Antibody Fv design against ribosomal protein eL31

The target was eL31, a protein of the large ribosomal subunit of Aeropyrum pernix. The site spanned a beta-sheet surface, a helix and neighbouring loops, mixing charged side chains with hydrophobic ones.

Target sequence: MPSEGTWVYVVNLRRVYWGRRTRRAIRAVRMVREFVRRHTKADEVVIDNELNNYIWSRSREKPPARVKIIVSIREEEPEEGGERIRKAVVRLAGRKLRPGRYKG

Starting Fv: VH: QVQLQQSGPRLVRPSQTLSLTCAISGDSVSSDSAAWSWIRQSPSRGLEWLGRTYYRSDWYNDYAVSVKSRITVNPDTSRNQFTLQLNSVTPEDTALYYCARHDYNPFGYYFDYWGQGTLVTVSS VL: QSALTQPASVSGSPGQSITISCTGTSSDVGGWDYVTWYQQHPDKAPKVLLYEVSNRPSGVSSRFSGSKSGNTASLTISGLQAEDQADYHCSSYTYDSTWVFGGGTKLTVL

Folding the sequences together gives this model.
Amino acid sequence: MPSEGTWVYVVNLRRVYWGRRTRRAIRAVRMVREFVRRHTKADEVVIDNELNNYIWSRSREKPPARVKIIVSIREEEPEEGGERIRKAVVRLAGRKLRPGRYKG
Amino acid sequence: QVQLQQSGPRLVRPSQTLSLTCAISGDSVSSDSAAWSWIRQSPSRGLEWLGRTYYRSDWYNDYAVSVKSRITVNPDTSRNQFTLQLNSVTPEDTALYYCARHDYNPFGYYFDYWGQGTLVTVSS
Amino acid sequence: QSALTQPASVSGSPGQSITISCTGTSSDVGGWDYVTWYQQHPDKAPKVLLYEVSNRPSGVSSRFSGSKSGNTASLTISGLQAEDQADYHCSSYTYDSTWVFGGGTKLTVL
């Protein structure tokens, strides 16, 4: 069954405010990465610069409470014949984009 | 329909600053679903993306490594335009300069609207 | 930064099919599916022919098709016509959140 495609998710980041203030943006990026791994089973997650910048937009202490993301999944075989890997590339989504599956 | 209209000087002396303006109609420079780029074209290097500005809760820029130390791209929300500043130009910066838009959607990461182009010559 | 490799020129006769290649790396053409082909006639800005490897915007002829295998994308023009004589550029988004372009291919219709 093909497992490639494009999805839009909303990620709740409020729990980063329960920890140290100086690490909130770092943890927010980590939460997005872990969210994507969990929901897509990705082996590698590439975070687009625009998404990273948005999470850091006010300061490392004030990440957004929620972020909407576009996740594109592909499976790759290394040229040398290793195991297939699942790679997710993650972008910031526009506000009007509804969550759900868009391509796949 | 989105339209991009460029303006700015066509002749710049070496070591000076190249400055260009791109006026936008049919969209807002502060649209949170678009981004605004400068791209140049020369016979020796072809098309070359230089940088962008975009609004996502705040303003951000991304710049090509080759020009990062010399480039600034700024929005002007009151005039609905954005500008290019390229410092310390040399004759190698002679090119046809375009402004362009791209839309952030699951299917697009391409430049759908382009300005008319401005040929900028850097020479003494 | 990496440039994408295209042939400098290709030619064909009316009615034939031609293919233009665009080779990059695993962090651009091979990494994302955001490969775009632009057509550029003399003294005009580039115009999108294909985006996301193979999708045609409204108004683009089905004679233009695209594909990708590994780090190489291809543009195929079938039923070649005189007005197809132009420069063709590929581009790709990169893992560094930038764009790279090929050097361009001049298509001559014989």

All structures and outcomes were computed, not measured, with designs judged at their predicted interface. Binder residues carry the prefix H: (heavy chain) or L: (light chain), and unprefixed residues belong to the target. Numbering is sequential along each chain and follows no antibody scheme.

Round 1. The starting design received H:N105D + H:P106S + L:E52Y. In CDR-H3, the backbone of H:Asn105 had hydrogen-bonded to Arg91, and H:Pro106 had rested against Ile70, Leu97 and Tyr102. In CDR-L2, L:Glu52 had formed a salt bridge with Lys103. The combination was predicted to be beneficial and became the best design so far. H:Asp105 hydrogen-bonded to the backbone of Arg95 and Lys96, while L:Tyr52 bonded to Thr6 and Ser72 and lay against Lys103. These polar contacts may have outweighed the packing lost with H:Ser106, although no replacement was tested alone.

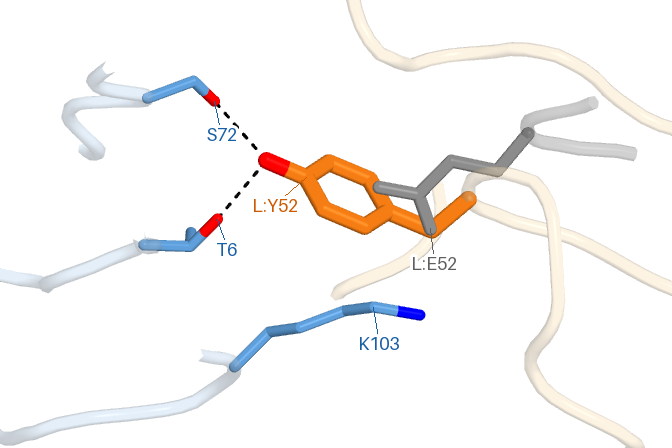
L:E52Y near Thr6, Ser72 and Lys103, with the old side chain gray, the new one orange and target residues blue. Here and below, any dashes link polar atoms that lie close in one sampled model; the text goes by what most predictions agree on, which may be fewer bonds.

Round 2. L:T36L + L:D96S altered a CDR-L1 threonine with no stable target contact and a CDR-L3 aspartate that only grazed Asn49. The pair was predicted to be neutral and was not kept. Neither new residue engaged the target further, which probably explained the result.

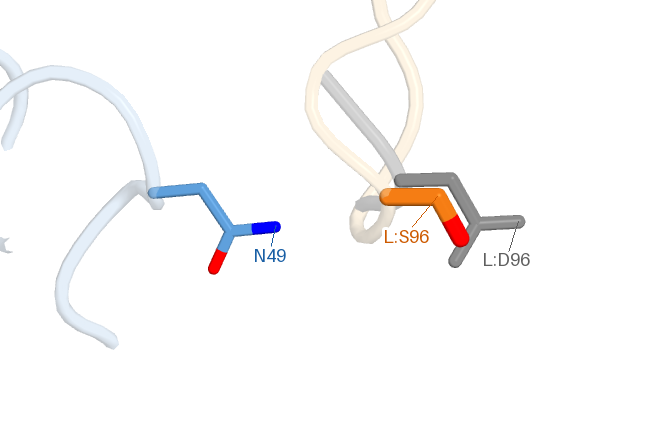
L:D96S beside Asn49.

Round 3. H:S57D + H:R101K + H:H102Q changed a CDR-H2 serine in marginal contact with Tyr54, Ser57 and Arg58, and two CDR-H3 residues without steady contacts. The predicted effect was neutral, so the round 1 design stood. H:Asp57 packed against Tyr54 and formed a salt bridge with Arg95, but H:Asp105 lost its bond to Lys96. Gains and losses may have cancelled.

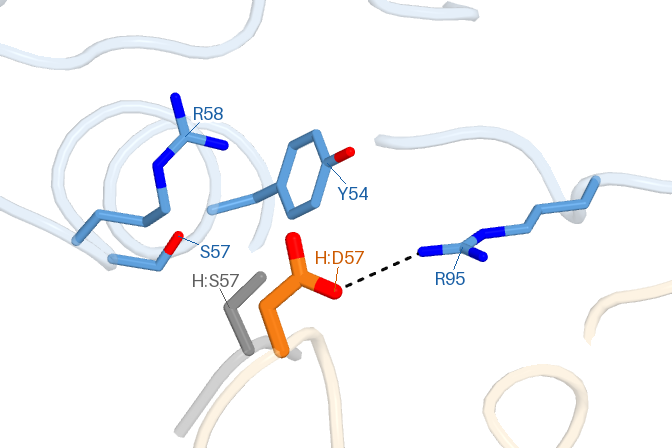
H:S57D with Tyr54, Ser57, Arg58 and Arg95.

Round 4. Next came H:R56Y + H:D58K + L:D96S. In CDR-H2, H:Arg56 had lain against Tyr54 and Leu92 and H:Asp58 had brushed Ser57, while L:Asp96 had grazed Asn49. The set was predicted to be slightly deleterious and was dropped. H:Tyr56 and H:Lys58 bonded to the backbone of Ala93 and Ser57, respectively. However, H:Tyr54 lost its packing with Glu50 and H:Tyr60 its bond to Asn53, suggesting a poorer fit along the target helix.

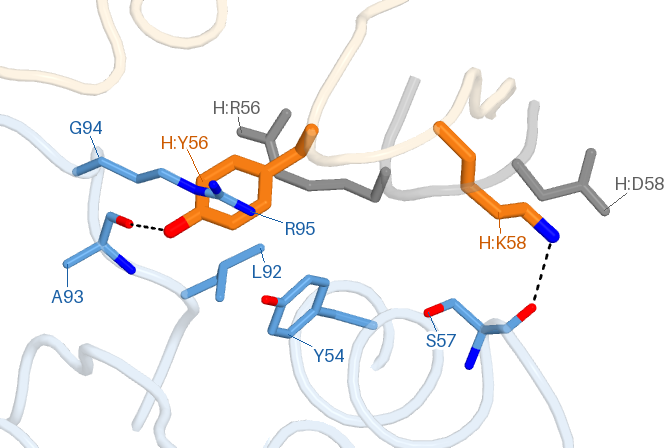
H:R56Y + H:D58K among Tyr54, Ser57, Leu92, Ala93 and Arg95.

Round 5. H:S106L replaced a serine that made only glancing contact with Arg91 and Leu97. It was predicted to be neutral and was not retained. The leucine settled against Thr6, Ile70, Leu97 and Tyr102, while H:Tyr104 and H:Asp105 lost bonds to the backbone of Gly94 and Lys96. Covering this largely hydrophobic patch apparently came at the expense of neighbouring hydrogen bonds.

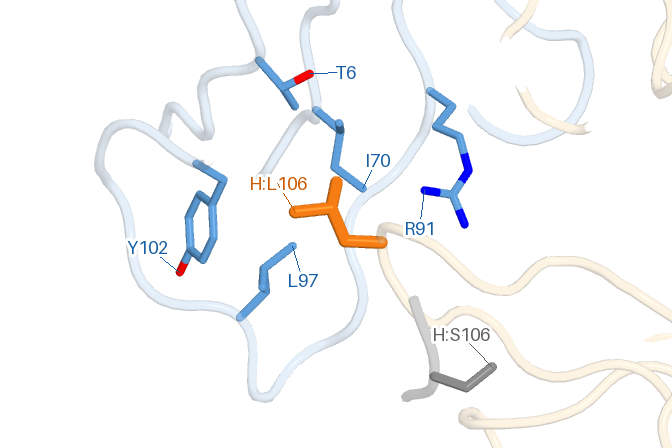
H:S106L with Thr6, Ile70, Arg91, Leu97 and Tyr102, the old binder superimposed on the new pose.

Round 6. H:S31E + H:R101K changed residues in CDR-H1 and CDR-H3 that had no persistent target contact. The prediction was neutral, leaving the best design so far unchanged. Neither new side chain found a steady partner on the target, the likely reason for the lack of effect.

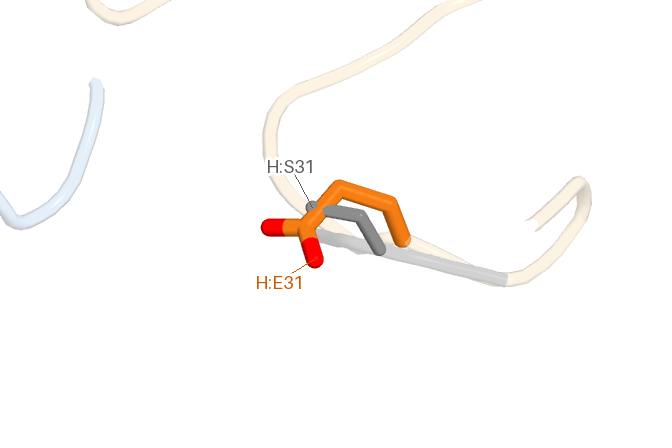
H:S31E, with no target residue near enough to be drawn.

Round 7. In H:R101K + H:Y109W + L:D96Q, only H:Tyr109 of CDR-H3 had been closely engaged, hydrogen-bonding to Glu50 and lying against Arg91. Predicted to be beneficial, all three replacements were carried forward. H:Trp109 kept the Arg91 contact without the hydrogen bond, and the salt bridge to Glu50 passed from H:Arg52 to H:Arg56. A broader aromatic ring may suit the flat, charged end of an arginine, but its contribution was not isolated.

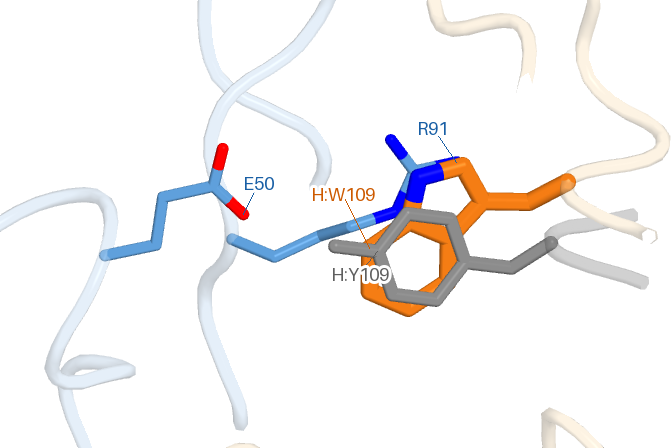
H:Y109W beside Glu50 and Arg91.

Round 8. H:Y60M + H:F107M exchanged two aromatic residues for methionine. H:Tyr60 in CDR-H2 had bonded to the Asn53 backbone and touched Asn53 and Ser57, while H:Phe107 in CDR-H3 had contacted Thr6 and Tyr102. The pair was predicted to be deleterious and was discarded. Both methionines still packed, but the Asn53 bond disappeared, L:Tyr52 lost its bond to Ser72, and H:Asp62 came near the like-charged Glu50. Flexible side chains may have positioned the loops less well than rings, though either replacement could have been responsible.

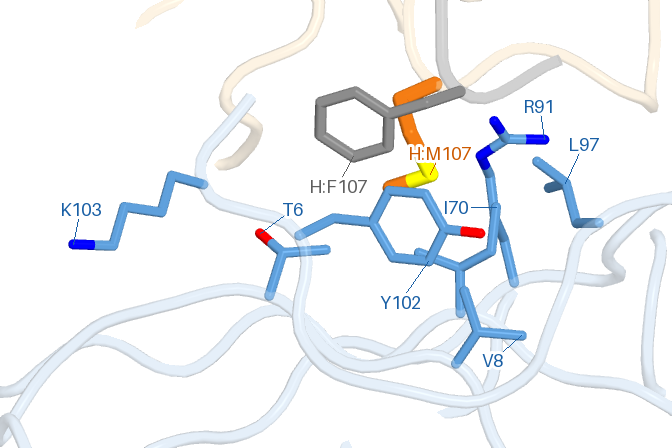
H:F107M among Thr6, Ile70, Leu97, Tyr102 and nearby target residues.

Round 9. H:S31E + H:D58K replaced a serine lacking stable contacts and an aspartate at the edge of Ser57. This variant was predicted to be slightly beneficial and became the best design so far. H:Glu31 formed a salt bridge with Arg95, which it had not done in round 6, while H:Lys58 scarcely reached Ser57. The altered charge distribution may have helped, but the small gain could not be assigned to either replacement.

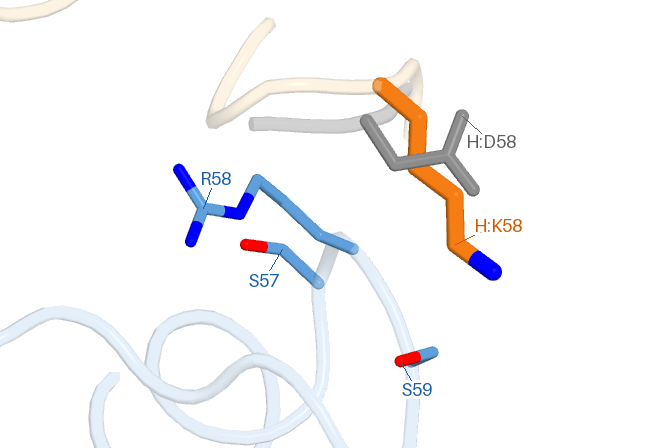
H:D58K near Ser57, Arg58 and Ser59.

Round 10. H:E31S + H:H102Q reverted the glutamate paired with Arg95 and replaced a histidine with no steady contact. The change was predicted to be neutral and was not adopted. The salt bridge vanished with no new contact in its place, implying that it contributed little, perhaps because H:Asp32 also paired with Arg95.

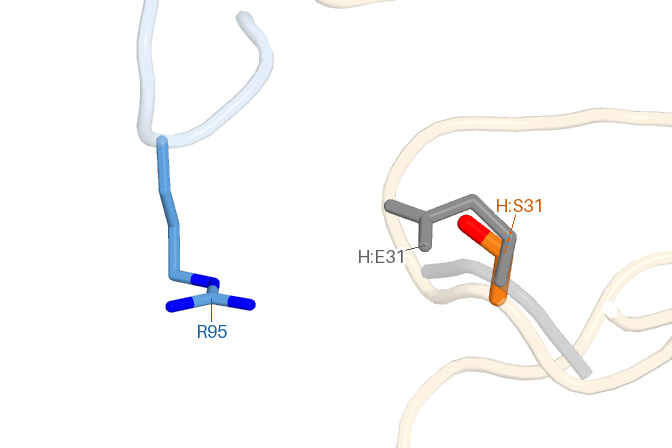
H:E31S beside Arg95.

Round 11. H:Y54S shortened a CDR-H2 residue that had rested against Glu50. Its predicted effect was neutral, and the tyrosine stayed. The serine hardly touched Glu50, but the backbones of H:Tyr104 and H:Ser106 gained bonds to Arg91, possibly compensating for the missing ring.

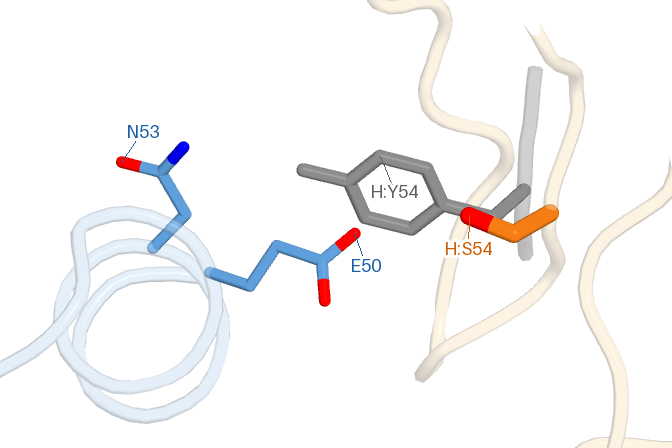
H:Y54S with Glu50 and Asn53.

Round 12. H:H102Q + L:Q96S involved two residues without lasting target contacts. The variant was predicted to be neutral and was set aside. No contacts changed, consistent with both positions contributing little to the interface.

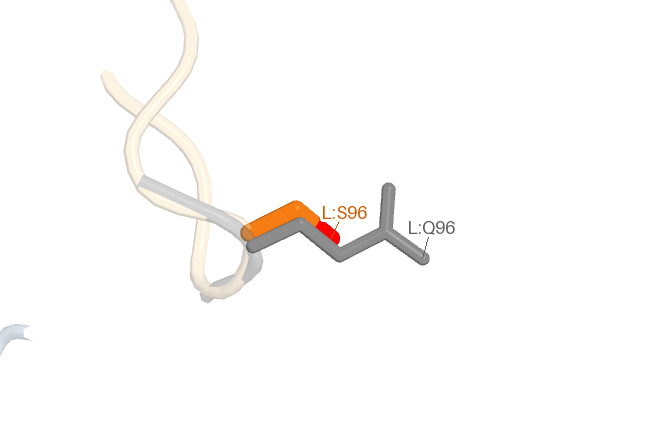
L:Q96S, with no target residue within drawing range.

Round 13. L:W32F replaced the CDR-L1 tryptophan that had spanned Asp48, Val89 and Arg91. This single replacement was predicted to be strongly deleterious and was rejected. Phenylalanine retained only the Val89 contact, and some heavy-chain contacts shifted. The smaller ring probably could not bridge the strand and adjacent loop as the indole had.

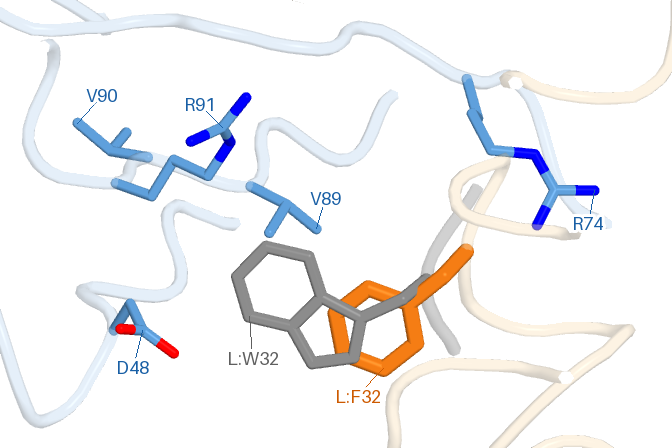
L:W32F with Asp48, Arg74, Val89, Val90 and Arg91.

Round 14. H:E31S + L:Q96S removed the glutamate paired with Arg95 and a glutamine with no stable partner. The outcome was predicted to be neutral, and neither replacement was kept. Neither serine engaged the target, again suggesting that this salt bridge was dispensable.

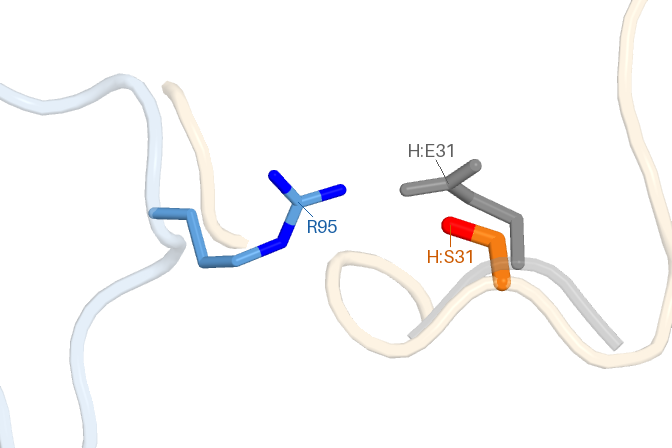
H:E31S and the target's Arg95.

The best design overall came from round 9 and carried H:S31E + H:D58K + H:R101K + H:N105D + H:P106S + H:Y109W + L:E52Y + L:D96Q. Together, these replacements were predicted to be strongly beneficial relative to the start, although the interface was modelled with only moderate confidence.

Final Fv: VH: QVQLQQSGPRLVRPSQTLSLTCAISGDSVSEDSAAWSWIRQSPSRGLEWLGRTYYRSKWYNDYAVSVKSRITVNPDTSRNQFTLQLNSVTPEDTALYYCAKHDYDSFGWYFDYWGQGTLVTVSS VL: QSALTQPASVSGSPGQSITISCTGTSSDVGGWDYVTWYQQHPDKAPKVLLYYVSNRPSGVSSRFSGSKSGNTASLTISGLQAEDQADYHCSSYTYQSTWVFGGGTKLTVL

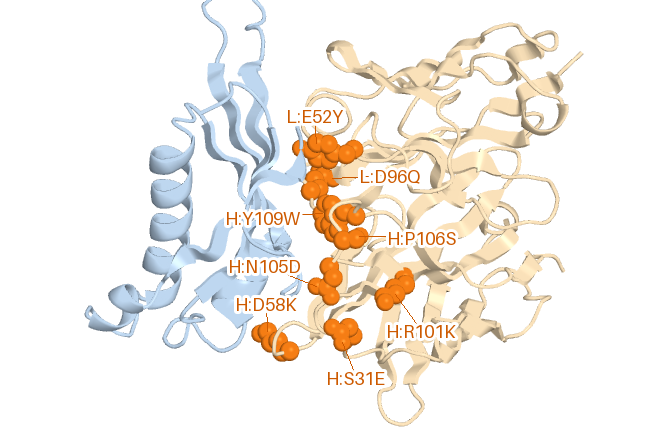
The final complex, with the target pale blue, the binder pale orange and side chains that differ from the start as orange spheres.

The predictions favoured large aromatic side chains around Arg91. The clearest case was L:Trp32, where phenylalanine did not suffice, and L:Tyr34 and H:Trp109 lay against the same arginine. Also favoured, as part of a combined change, were H:Asp105 to accept hydrogen bonds from the backbone of Arg95 and Lys96, and L:Tyr52 to reach Thr6 and Ser72. Acidic H:Asp32 and L:Asp33 paired with Arg95 and Arg74, and L:Tyr93 and L:Ser97 bonded to Asp48, though these positions were never varied.

Extra salt bridges to Arg95 and hydrophobic bulk in place of H:Ser106 offered no clear predicted gain. The predictions argued against shrinking L:Trp32, against exchanging both H:Tyr60 and H:Phe107 for methionine, and, more tentatively, against CDR-H2 changes that cost contacts with both Glu50 and Asn53.